Student: A lone tryptophan stands out in the binding site of this NUMOD4 domain-containing protein. Here are the sequences, numbered sequentially along each chain.

Target: MIEEWKDIKGYEGLYQVSNLGRVKSKYRKSERILKPVKAIDIANGEWNEYRSIRECARQLSLNHGNISNCLQGRCKQVGGYVFKYAN

Starting antibody Fv: VH: EVQLVESGGGLVKPGGSLRLSCAASGFTVSDDAMHWVRQAPGKGLEWVSSIHPILNAIYYADSVKGRFTISRDNSGNSLFLQMNSLRVEDTAVYYCARSKIGYGSPNSARPFENWGQGTLVTVSS VL: QSVLTQTPSASGTPGQRVTISCSGSRSNIGRSRVYWFQQFPGAAPQLLIYRNDKRLSGVPARFSGSKSDTSASLAISGLRSEDEAHYYCAARDRSTLRYVFGGGTKVTVL

This is the structural model for those sequences.
């Protein structure tokens, strides 16, 4: 499977999501690690931002360790979401 | 204008195979989520399978998993459903449907917005 | 067997309000958005309501959706003869990542 990238609507030029489940920032050369997390719903491409992994886990009823593993690239998705640190 | 046109339905004996096609126009089939939904005569809607652009994620209903395969061909802008080991209970009109992907804003997606006319599959001795 | 439970029928006279219920579970309606479809005889389904309560463009204001806990409702106020159809709810199940549909409600205009 060849990895293909699509702009996140409303954030064109800033964020893309791929068919392999990775999210990248187009507007920064290096990501500064902040605690806030974005969760992108695989089914519809929509995303929400959360203050922290713990808050994201609570709101989505997911395990925060699994979200952390996904952010580190150890898994592609959790509960139908892909994850990226926000800026 | 988005259009979806199903084809490939017909009469088949139990244990047989059939391949359904859905020709899409007005959008690129790989950009959005695509679905098969069936409706047995006189019955309600039953979701069968979906393929999503993100992760190329594919899901099946338990009733068809292992027997049906969803796929798409971007060069022909088409969606397919390969149906093997068909059973009488698979008799239905099969609809192709499209969900517009939101890509960003939490309110921009439109699920199952477009439907084809359906194609009838009859599984009978 | 539908995963979401709808009553099979509802009826009213023109001008009345009809409410269609859709009962699910914590893993589907409780954690995801509800969609509603209208289906006329011999035709494909059409999306009516998405995001629990948002009407698709062109859907009359007399159609309204709502969701509470693991249940959802579609209300038709000011019922008209053209509203006679089958109505289906649907949602994504967050535990299985599959879509589930209700069994449908036939609305009859008397």

What surrounds that tryptophan?

Tutor: Target W47 lies in a strand just past the I42–A43–N44 loop, which is flanked by acidic D41 and E46. Target K76, Q77 and G79 through V82 complete the site. Every structure here, and every gain, loss or tie, is a computational estimate rather than a measurement.

Student: Would VH H52->Y + I101->F + N107->Y help or hurt the interaction?

Tutor: Help, by prediction, so this becomes the baseline. In CDR-H2, Y52 gives up histidine's hydrogen bond to the target's A43 backbone but contacts I42 as well as A43. In CDR-H3, F101 spans target I42 through G45, where isoleucine reached only N44. VH Y107, like the asparagine, just grazes target E46. Broader aromatic coverage may explain the gain, though no replacement is isolated.

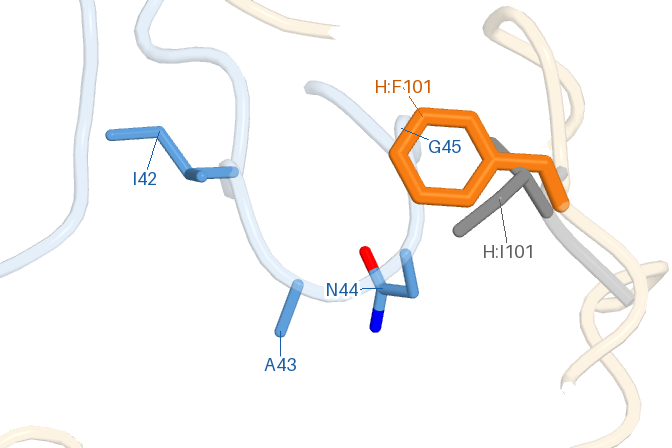
VH I101->F beside target I42, A43, N44 and G45, with the old side chain gray, the new one orange and the target blue. Dashes in these pictures mark polar contacts in a single prediction; some don't hold up in repeat predictions, and the text doesn't count them.

Student: Would VH N56->G + A57->G + F101->A + A109->P mature affinity?

Tutor: No, predicted affinity erodes sharply, and no reliable complex emerges. VH N56 and A57 had little contact to lose. However, alanine removes the F101 ring from the target loop, and proline lacks the backbone NH that VH A109 may use to bond with target E46. Either could matter.

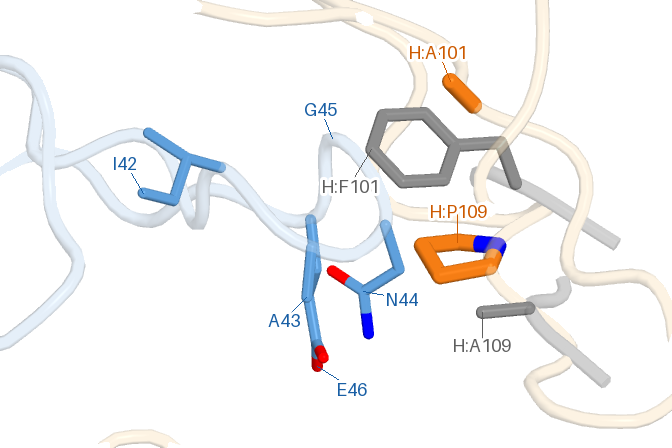
VH F101->A and A109->P beside target I42 through E46.

Student: Is VH A109->S alone better, worse or a tie?

Tutor: A predicted tie, so the baseline stays. Serine keeps alanine's contacts with target N44 and E46 and adds a hydrogen bond to E46, while VL R94 loses its packing against target Y81. An exposed hydrogen bond may gain little over bonding to water.

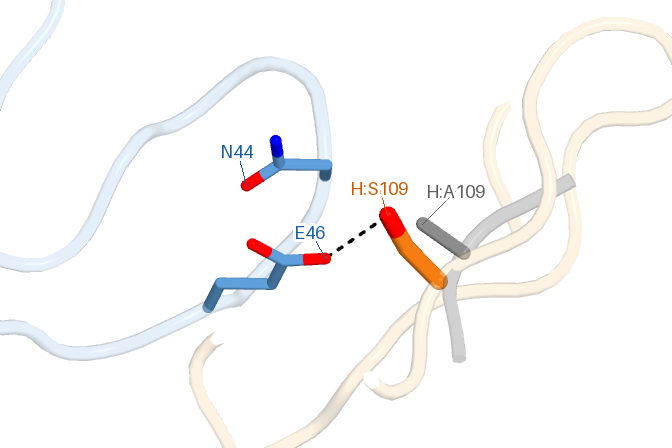
VH A109->S beside target N44 and E46.

Student: Does VH G102->S + S108->K help or hurt?

Tutor: Neither, really, in the model. VH S102 retains glycine's backbone-to-backbone hydrogen bond with target N44, which needs no particular side chain. VH S108 only brushed target E46, and lysine finds no stable partner.

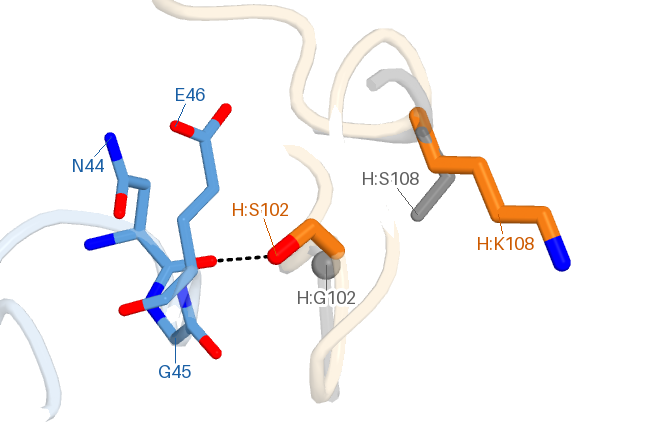
VH G102->S and S108->K near target N44, G45 and E46.

Student: Is VH Y52->F + I54->V affinity-maturing?

Tutor: No, computed affinity falls. VH position 52 still meets target I42 and A43, and position 54 still meets I42 and V82, so the contacts don't explain it. Losing a hydroxyl and a methyl group might loosen the fit.

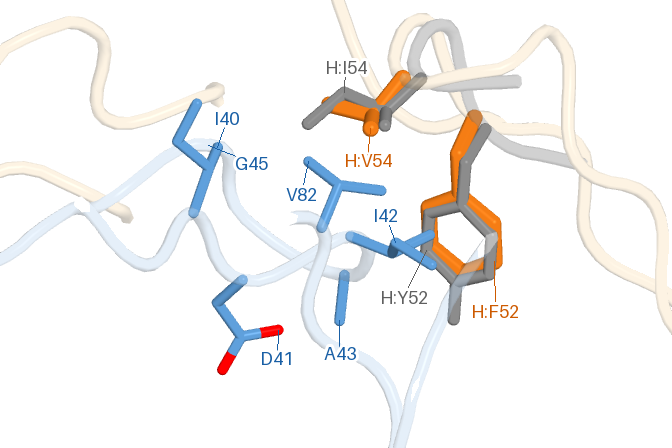
VH Y52->F and I54->V near target I42, A43 and V82.

Student: How would you tag VH Y52->I + S108->H + VL R94->Y?

Tutor: Much worse, by prediction, with no trustworthy pose. VH Y52 loses its ring against target I42 and A43, while VH S108 was peripheral. VL R94, in CDR-L3, made a salt bridge to target D41 and both hydrogen-bonded to and lay against Y81. Tyrosine cannot supply that charge, but the blame may be shared.

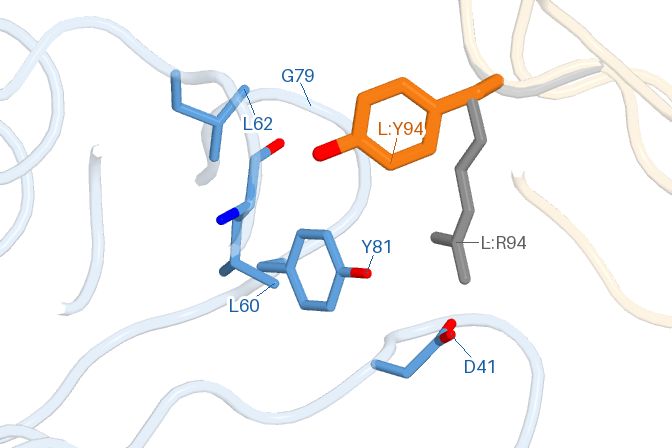
VL R94->Y, overlaid on the earlier pose, near target D41, G79 and Y81.

Student: Would VH S108->K help or hurt by itself?

Tutor: Neither, the prediction says. Lysine skims target E46 just as serine does. A nearby opposite charge apparently offers little unless the two actually pair.

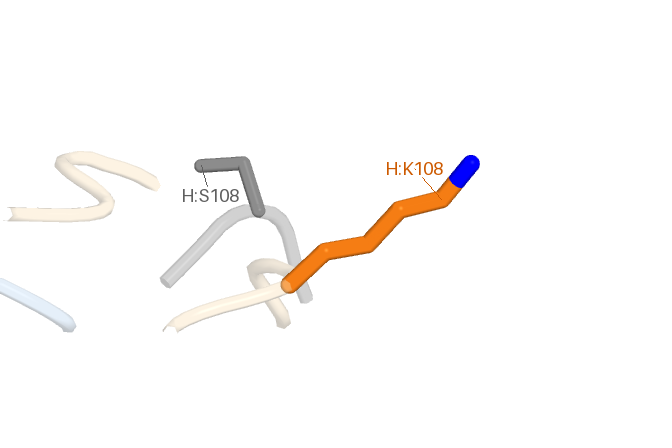
VH S108->K, with no target residue close enough to draw.

Student: Would VL R92->Y mature affinity?

Tutor: Yes, predicted affinity rises, making this the baseline. This CDR-L3 position loses its salt bridge to target D41 but keeps contact with A43. VL R94 still pairs with D41 and gains a hydrogen bond to the target's G79 backbone, although VH L55 and VL L97 shed contacts. Perhaps one arginine satisfies D41, and a ring better suits A43's methyl group.

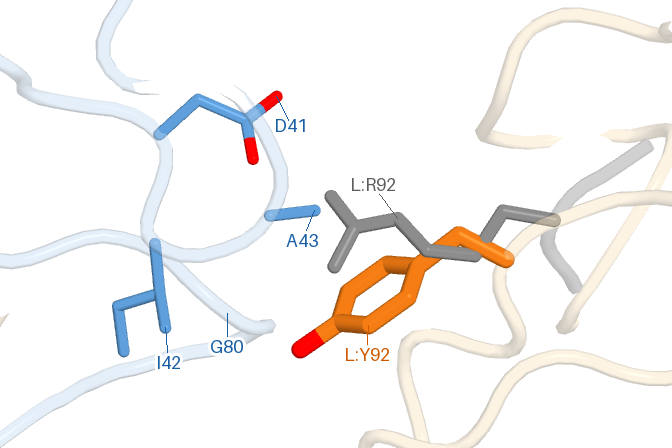
VL R92->Y beside target D41, I42, A43 and G80.

Student: Better, worse or tie for VH K100->H + F101->S + VL R94->A?

Tutor: Far worse in the model, which cannot place the antibody confidently. VH K100 had no steady contact, but VH F101 covered target A43 through G45, and VL R94 linked D41, G79 and Y81. Small side chains probably leave both patches unsupported.

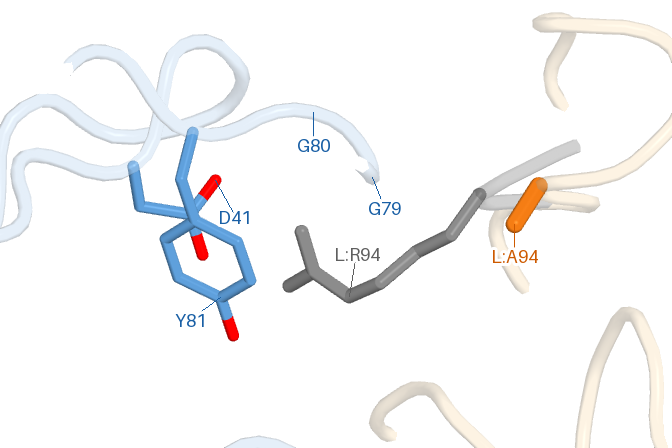
VL R94->A, overlaid on the earlier pose, near target D41, G79, G80 and Y81.

Student: Does VH L55->G help or hurt?

Tutor: It is predicted to hurt. Leucine rested against target K76 and V82, whereas glycine holds no contact, and neighboring VH I54 loses target I42. VL Y99 picks up target A43, apparently too little to replace the nonpolar cover from CDR-H2.

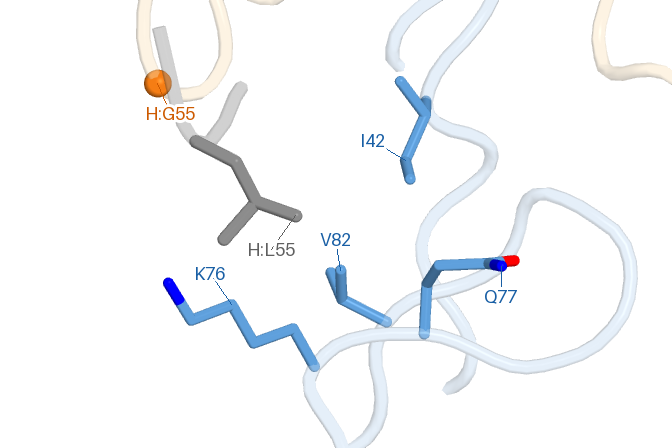
VH L55->G near target I42, K76, Q77 and V82.

Student: Is VH A57->F + G102->S + A109->S + VL R31->K affinity-maturing?

Tutor: Yes, computed affinity improves, and all four enter the baseline. Where alanine made no lasting contact, VH F57 reaches target I42, K76, Q77 and V82, taking over from VH L55. VH S102 keeps the backbone bond to target N44, and VH S109 adds its bond to E46. VL K31 loses arginine's hydrogen bond to the target's S61 backbone. Both serines appeared in earlier ties, so F57 is the likeliest contributor, though it is never tried alone.

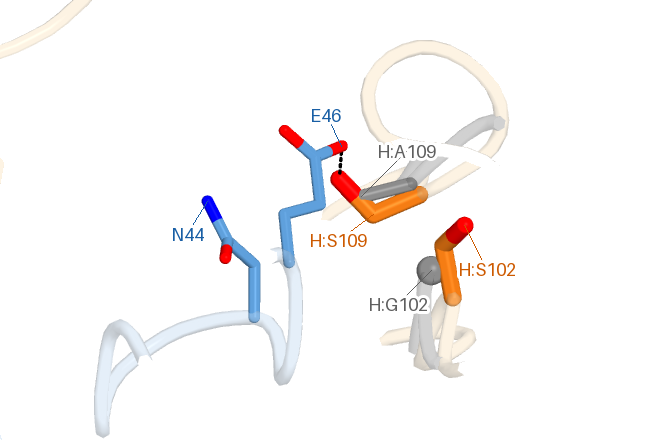
VH A109->S and G102->S beside target N44 and E46.

Student: Which tag fits VL R94->L?

Tutor: Far worse, as predicted, with no dependable pose. This trial isolates the arginine. Leucine is nonpolar and can provide neither the salt bridge to target D41 nor side-chain hydrogen bonds to G79 and Y81. That polar network seems to anchor the interface.

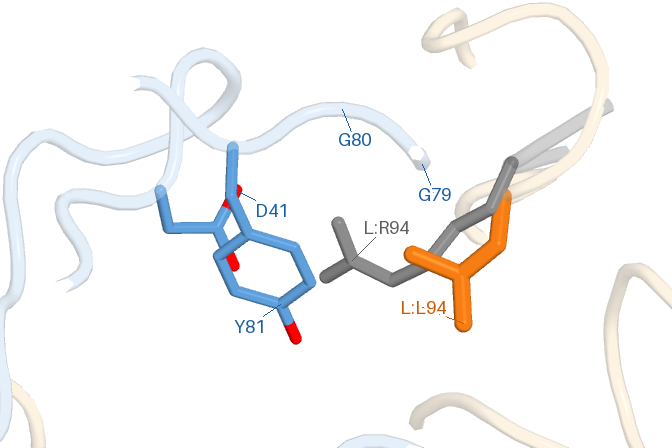
VL R94->L, overlaid on the earlier pose, near target D41, G79, G80 and Y81.

Student: Would VH S109->D help or hurt?

Tutor: Hurt, according to the model. Aspartate still touches target N44 but loses all of serine's contact with E46, hydrogen bonds included. Repulsion between the carboxylates is the likely reason, since neutral alanine and serine both fit here.

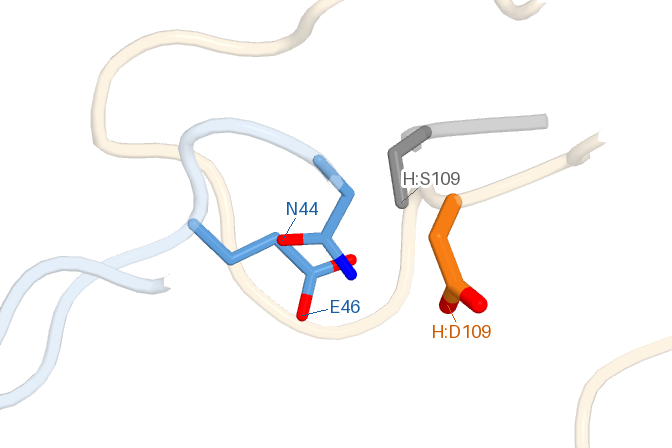
VH S109->D beside target N44 and E46.

Student: Does VH S109->G + VL Y92->Q + R94->I mature affinity?

Tutor: No, predicted affinity drops steeply, and the pose becomes uncertain. Glycine removes the hydroxyl facing target E46, glutamine replaces the ring on A43, and isoleucine cannot pair with D41. Given the leucine result, losing VL R94 may be enough by itself.

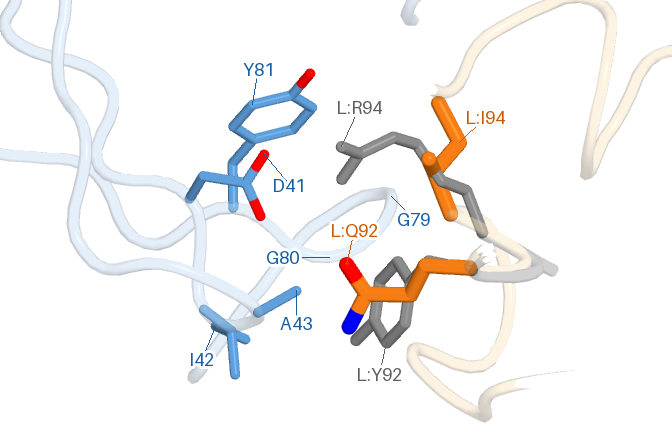
VL R94->I and Y92->Q, overlaid on the earlier pose, near target D41, A43, G79 and Y81.

Student: And the tag for VH P111->A + VL R98->Q?

Tutor: Better, by prediction, and both join the baseline. Neither position holds a target contact before or after, so contacts don't explain the gain. An indirect effect on the CDR3 loops is possible.

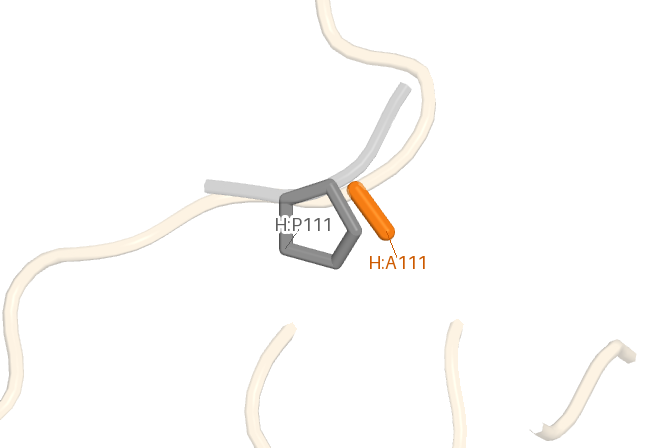
VH P111->A, with no target residue close enough to draw.

Student: Which design comes out best overall?

Tutor: That last one, which is predicted to bind far better than the start, with a confidently modelled interface.

Final design: VH: EVQLVESGGGLVKPGGSLRLSCAASGFTVSDDAMHWVRQAPGKGLEWVSSIYPILNFIYYADSVKGRFTISRDNSGNSLFLQMNSLRVEDTAVYYCARSKFSYGSPYSSRAFENWGQGTLVTVSS VL: QSVLTQTPSASGTPGQRVTISCSGSRSNIGKSRVYWFQQFPGAAPQLLIYRNDKRLSGVPARFSGSKSDTSASLAISGLRSEDEAHYYCAAYDRSTLQYVFGGGTKVTVL

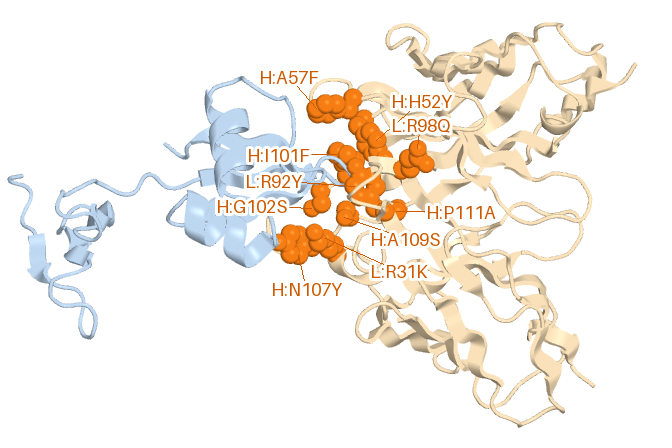
The final complex, with the target pale blue, the binder pale orange and side chains that differ from the start as orange spheres.

Student: So what does this target want from a binder?

Tutor: The predictions favor arginine at VL 94, linking target D41, G79 and Y81. They favor aromatic rings at VH 52, VH 101 and VL 92 around the target's I42–G45 stretch, and nonpolar bulk from VH I54 and F57 over target I42 and V82. CDR-H3 meets target N44 and W47 through hydrogen bonds from its backbone. Target E46 suits a small neutral side chain at VH 109, with VL R33 supplying a salt bridge, while VH 108 tolerates serine or lysine.

They disfavor replacing VL R94, putting an acid beside target E46, and trimming the CDR-H2 side chains that cover the target. Shrinking VH F101 also looks risky, although that is only tried alongside other replacements.